Scientist: Which surface does the binder cover on this histidine kinase/HSP90-like ATPase domain-containing protein from Saccharomonospora?

The target is: MSNRTVEVTVEADPLLVPVVRNVAADLAIRLDLQLDTIADLRLAVDETCGLLLARAATPTTLRTRFTLGDGTITARTELCCREGTALPDNGLGWHMLTALVRSVRCYHTCGAGGEKLAVIEFTTGDL

The starting nanobody is: QVQLVESGGGLVRTGGSLRLSCAASGSSLTTYLVKWYRQAPGLQREWIATITPSGKANYASSVEGRFTGSRENEETVYLYLNNLEPEDTAVYYCEVYQGFWPPSYWGQGTQVTVSS

This is the structural model for those sequences.
Amino acid sequence: MSNRTVEVTVEADPLLVPVVRNVAADLAIRLDLQLDTIADLRLAVDETCGLLLARAATPTTLRTRFTLGDGTITARTELCCREGTALPDNGLGWHMLTALVRSVRCYHTCGAGGEKLAVIEFTTGDL
Amino acid sequence: QVQLVESGGGLVRTGGSLRLSCAASGSSLTTYLVKWYRQAPGLQREWIATITPSGKANYASSVEGRFTGSRENEETVYLYLNNLEPEDTAVYYCEVYQGFWPPSYWGQGTQVTVSS
């Protein structure tokens, strides 16, 4: 125990989202988070992945970096997005995500090869 | 296949209150996210509230401050409708999301009618 980060990379395929969710749940258990918080976290990962997958430039990978803090998990999920796609900063999926976590934001950034990445980053934990 | 039942609708005067219920037949809702929608005649279905497994809630601006979502037991999620107005007249629906792709489930709806 003591690992500050865990990173998961999967093909950008909805069938692989459970892998990311299961890693998140395992980390939350190791942090001794409440069962209700873990339930919220699992849904937050699902929704994050879903919002990004809807915008994916196929083929691409979906990469999540989990950072463990003092009773908190920060999940930064990214993938290469199609040109001209808007960030998922409104709508029902985004609204659901803001309810599930303590804080969340999204942005674009550049990948190492110059590709456009869409990123959703959230933090949650017991309060 | 989860079968959802909304209940608690009815006829109420302006300023009145109702409690709506969303229950799954034979299942606990403790791990489900529950969303509430309403649909007035001739209009599209409108999202109004989200209640997370941990009991956190977000609301549409049209109902914020008047409607409250609550988890009071493992089987049922409630939506309290207070200070009702005629424009709140609609069929109210719940939708549950259980965290694996793709299924979400809907109920048949419960009618709320607010008279002047």

Colleague: A mostly helical face, with a little strand and loop at its edge. All structures and binding outcomes here are computed estimates, not measurements. Numbering runs sequentially along each chain, without an antibody scheme.

Scientist: Each variant is compared with the best design so far, the reference. How does the nanobody's K56M swap in CDR2 fare?

Colleague: It is disfavored by the calculation. It removes a positive charge, but neither design has a reliable pose, so contacts cannot say why.

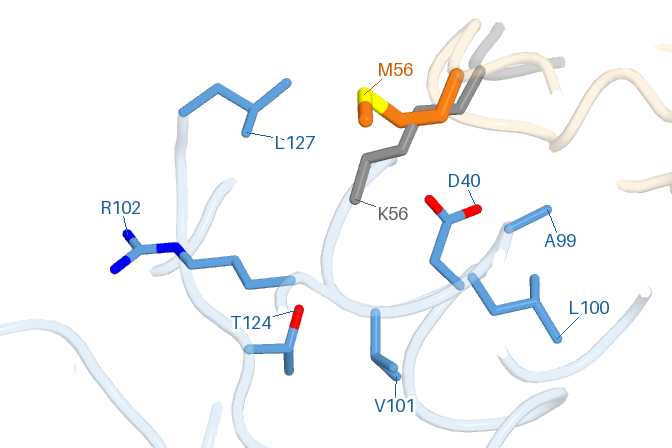
Close-up of K56M, old side chain gray and new orange, with target residues including D40, A99 and R102 in blue. Only one of the repeated predictions is pictured each time, with dashes for its possible hydrogen bonds; the text goes by what most predictions agree on, which may be fewer bonds.

Scientist: What about G99Y, in CDR3?

Colleague: That is predicted to bind worse. A large ring replaces a flexible glycine, though the placement remains too uncertain to assign a cause.

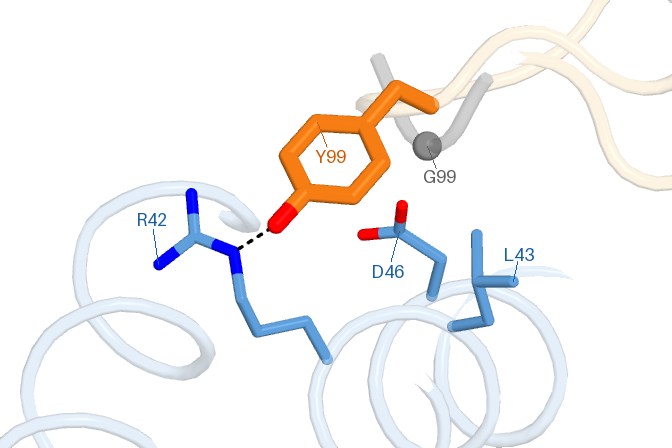
G99Y with target R42, L43 and D46.

Scientist: And G99N?

Colleague: It is inferior by the score, again without a dependable pose. Both a small polar residue and an aromatic one trail glycine, hinting that backbone freedom matters here.

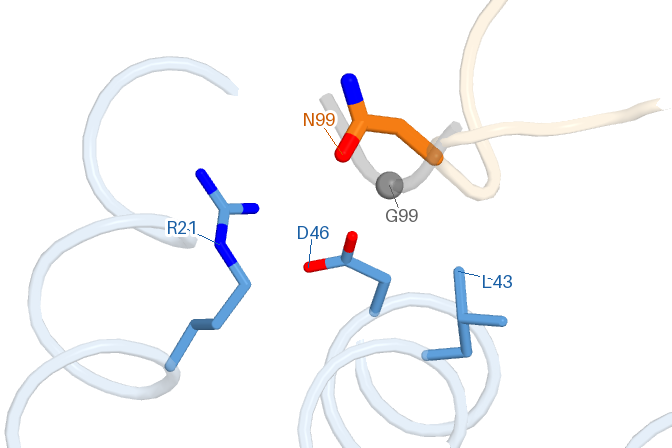
G99N with target R21, L43 and D46.

Scientist: What does Q98G do next door?

Colleague: It is expected to help, and becomes the reference. A confident pose appears, with G98 just grazing target L43. So little contact suggests that shedding the side chain lets CDR3 settle against the target.

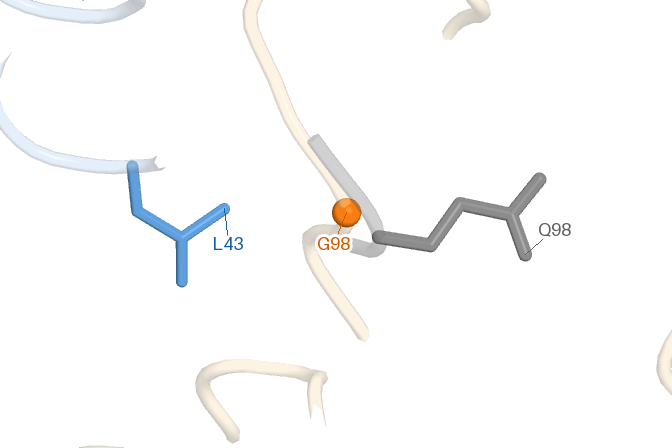
Q98G with target L43.

Scientist: How about F100G, further along that loop?

Colleague: The calculation strongly disfavors it. The binder's F100 rests against target P14, D46 and G50, and its backbone hydrogen-bonds to D46. With glycine there is no reliable pose, so the ring probably anchors the loop.

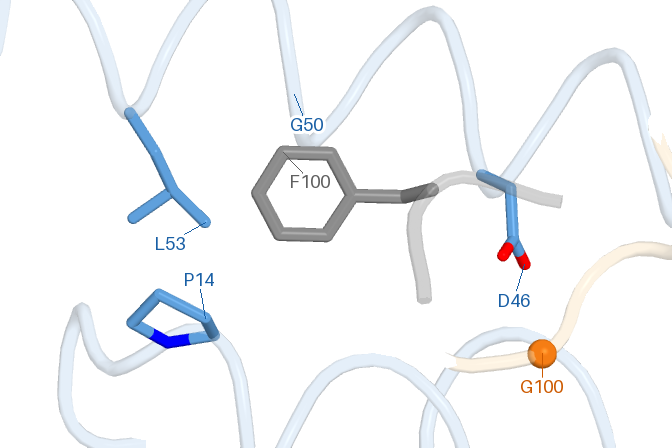
F100G laid onto the earlier design's pose, with target P14, D46, G50 and L53.

Scientist: And L33F, in CDR1?

Colleague: It is predicted to bind much worse. The binder's leucine lies against target M96 and L100, and phenylalanine leaves the docking uncertain. Both are hydrophobic, so the trouble may be size or shape.

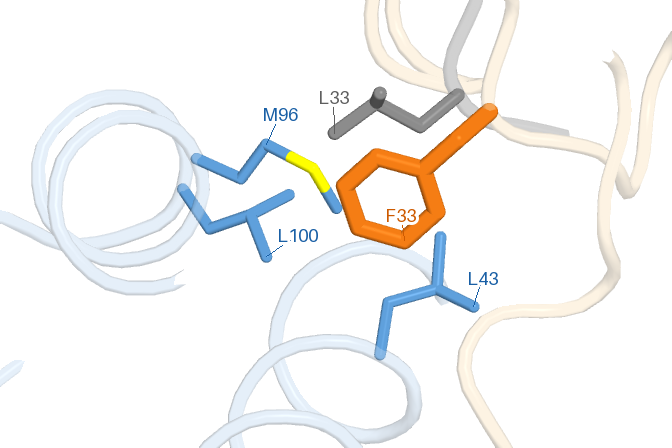
L33F with target L43, M96 and L100.

Scientist: What happens with K56Y?

Colleague: That swap is expected to hurt badly. The lysine only brushes target D40, A99 and L100, yet tyrosine loses the confident pose. A positive charge near acidic D40 may matter even without close contact.

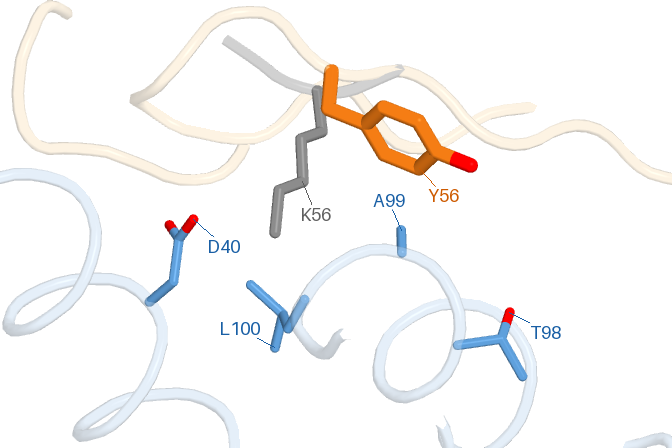
K56Y with target D40, T98, A99 and L100.

Scientist: What about Y97H+F100L?

Colleague: Together they are predicted to be harmful. The binder's Y97 lies on target L43 and M96 and hydrogen-bonds to E47, while its F100 covers P14, D46 and G50. The smaller replacements give no trustworthy pose, and their effects cannot be separated.

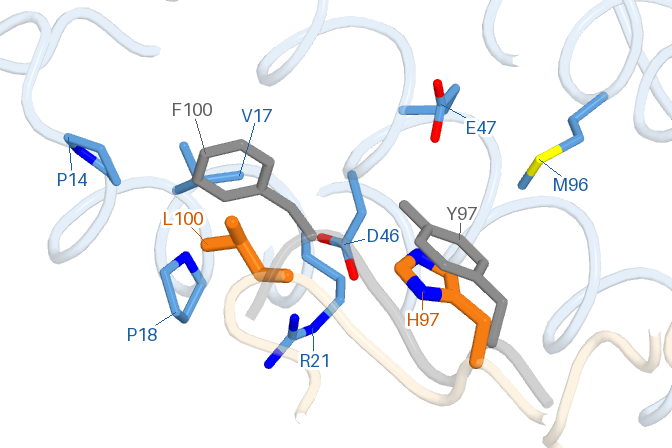
Y97H+F100L with target residues including P14, D46, E47 and M96.

Scientist: And K56R?

Colleague: It is superior by the score and is carried forward. Where lysine hardly reaches, arginine forms a salt bridge with target D40 and leans on A99 and L127. The binder's N58 also gains a hydrogen bond to target T98. Arginine's reach and broad charged tip seem to outweigh having the target's positive R102 nearby.

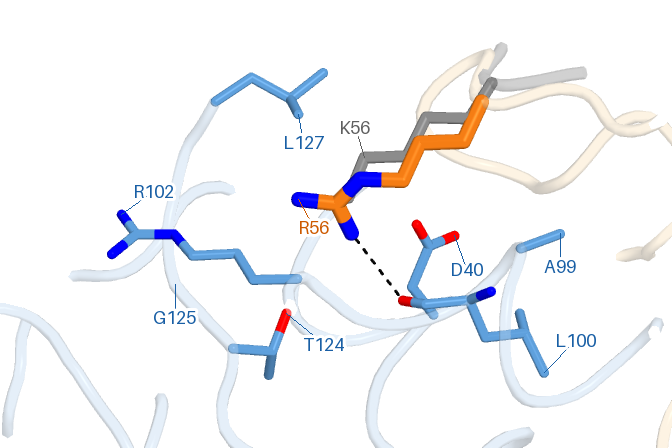
K56R with target residues including D40, A99, R102 and L127.

Scientist: How does T30M fare, in CDR1?

Colleague: It is predicted to be harmless but no help, so threonine stays. T30 skims target A39, and methionine finds no lasting contact, as might be expected at the rim of an interface.

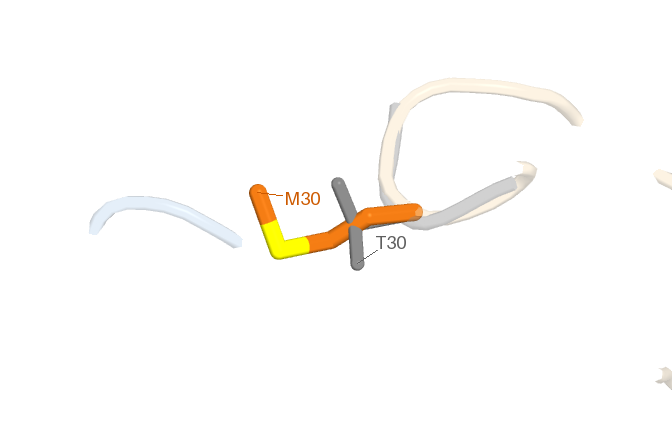
T30M, with no target residue close enough to draw.

Scientist: What about R56W?

Colleague: It is far inferior by the score. Tryptophan cannot reproduce arginine's salt bridge to target D40, and the pose becomes unreliable. Extra hydrophobic surface apparently does not replace the charge.

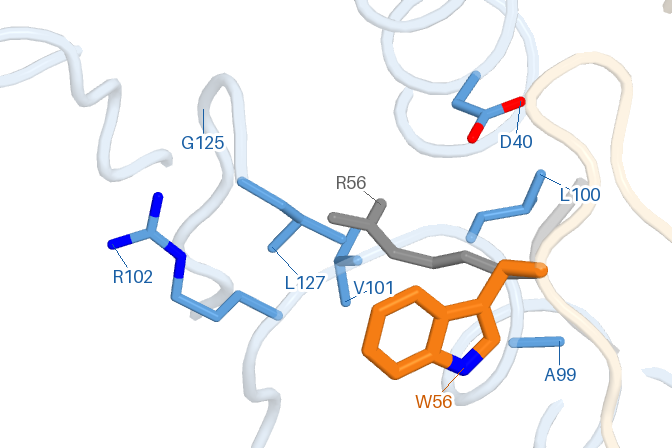
R56W with target residues including D40, A99, R102 and L127.

Scientist: And T52L, also in CDR2?

Colleague: That is predicted to be very harmful. T52 hydrogen-bonds to target D40 while nestling against A99 and L100. Leucine is bigger and lacks the hydroxyl, either of which could explain why no convincing pose remains.

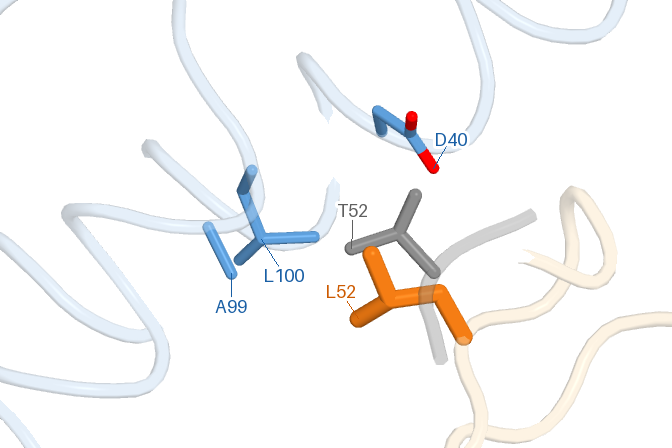
T52L with target D40, A99 and L100.

Scientist: What does G99F do?

Colleague: It is heavily disfavored by the calculation. The binder's G99 sits in faint contact with target L43 and D46, and phenylalanine leaves no dependable placement. The loop may have little room for a side chain there.

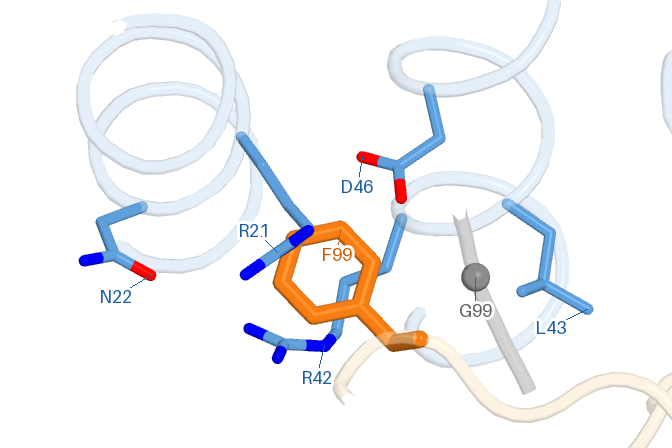
G99F laid onto the earlier design's pose, with target residues including R42, L43 and D46.

Scientist: How about L33A+W101F?

Colleague: The pair is predicted to bind better and becomes the reference. The binder's A33 keeps contact with target M96 but gives up L100. Its F101 sits against target P14, which tryptophan only grazes, while its Y97 loses contact with target L43. Smaller side chains may let the surfaces fit better, but neither swap can be credited alone.

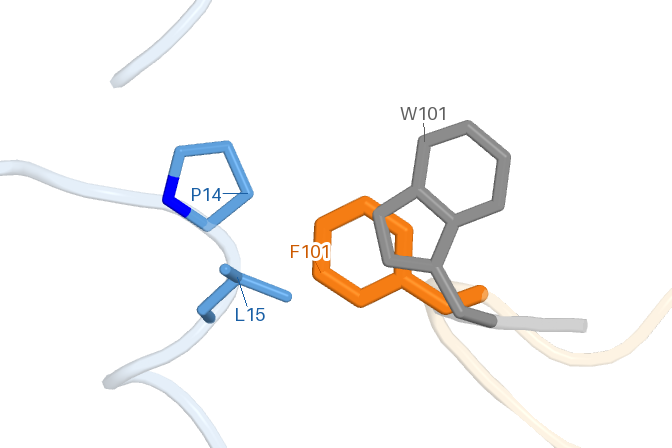
The W101F swap of the pair, with target P14 and L15.

Scientist: And R56Y on this background?

Colleague: It is expected to hurt. Arginine makes the salt bridge to target D40, hydrogen-bonds to the V101 backbone and touches L127, whereas tyrosine just rests on A99. Three other binder-to-target contacts also go: A33 with M96, and the hydrogen bonds from T52 to D40 and N58 to T98. Arginine seems to steady its neighbors too.

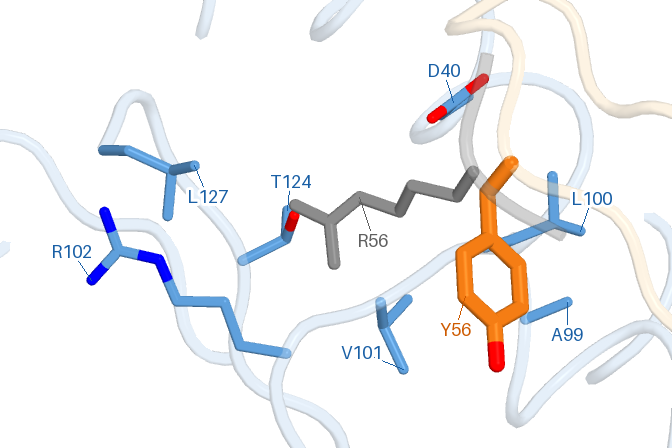
R56Y with target residues including D40, A99, V101 and L127.

Scientist: What about P102T, in CDR3?

Colleague: The calculation strongly favors it, making it the new reference. Neither proline nor threonine touches the target consistently. However, the binder's F100 trades target P14 for E47, its F101 gains G50, and its T50 gains M96. Removing proline's backbone constraint plausibly lets the loop reseat its aromatic rings.

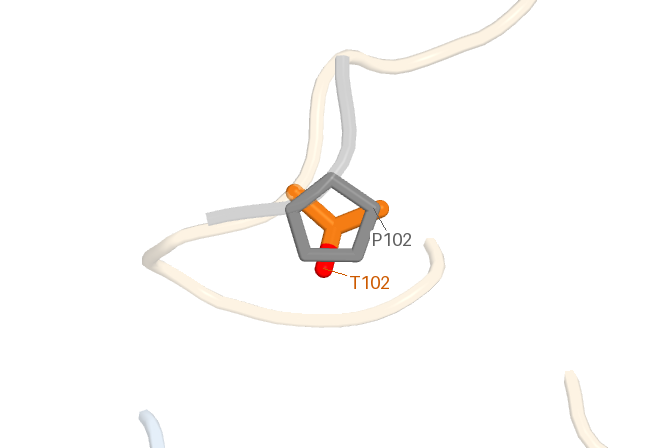
P102T, with no target residue close enough to draw.

Scientist: And G99K?

Colleague: It is predicted to bind far worse. Unlike glycine, lysine presses against target E47 and forms a salt bridge with it. The binder's N58 also gains a hydrogen bond to target H95, and its Y97 packs against E47. But its F100 shifts from target E47 to P14, and its F101 loses P14 and V17. The new contacts appear to cost the rings their seating.

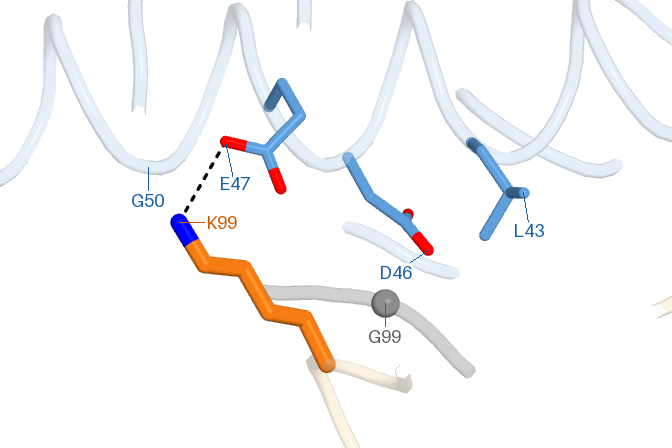
G99K with target L43, D46, E47 and G50.

Scientist: Which design is best overall?

Colleague: The one carrying L33A+K56R+Q98G+W101F+P102T. It is far superior to the start by the score, and its modelled interface is confident.

Its sequence is: QVQLVESGGGLVRTGGSLRLSCAASGSSLTTYAVKWYRQAPGLQREWIATITPSGRANYASSVEGRFTGSRENEETVYLYLNNLEPEDTAVYYCEVYGGFFTPSYWGQGTQVTVSS

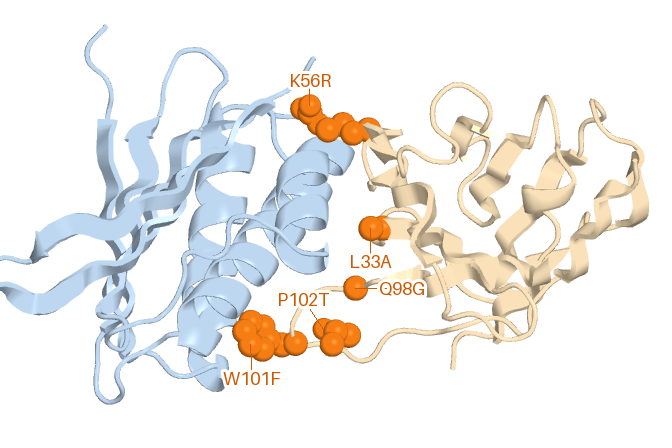
The final complex, target pale blue and binder pale orange, with side chains that differ from the start as orange spheres.

Scientist: So what does this target want from a binder?

Colleague: The predictions favor polar partners around target D40: a small hydroxyl residue at binder position 52, hydrogen bonds from S54, and arginine's salt bridge from 56. Nearby, the binder's N58 hydrogen-bonds to target T98, and its framework W47 covers target L92 and H95, though S54, N58 and W47 are not varied here.

In CDR3 they favor aromatic rings. The binder's Y97 hydrogen-bonds to target E47 and lies on M96, its F100 covers target D46, E47 and G50, and its F101 covers target P14, V17, G50 and L53. Glycines at binder positions 98 and 99 and threonine at 102 probably let those rings settle. Alanine at 33 is favored only as part of the pair with F101.

On the binder, the predictions argue against added bulk at 33 or 52, uncharged replacements at 56, and stripping the ring from 100. They also disfavor every side chain tried at 99, even one that makes a salt bridge.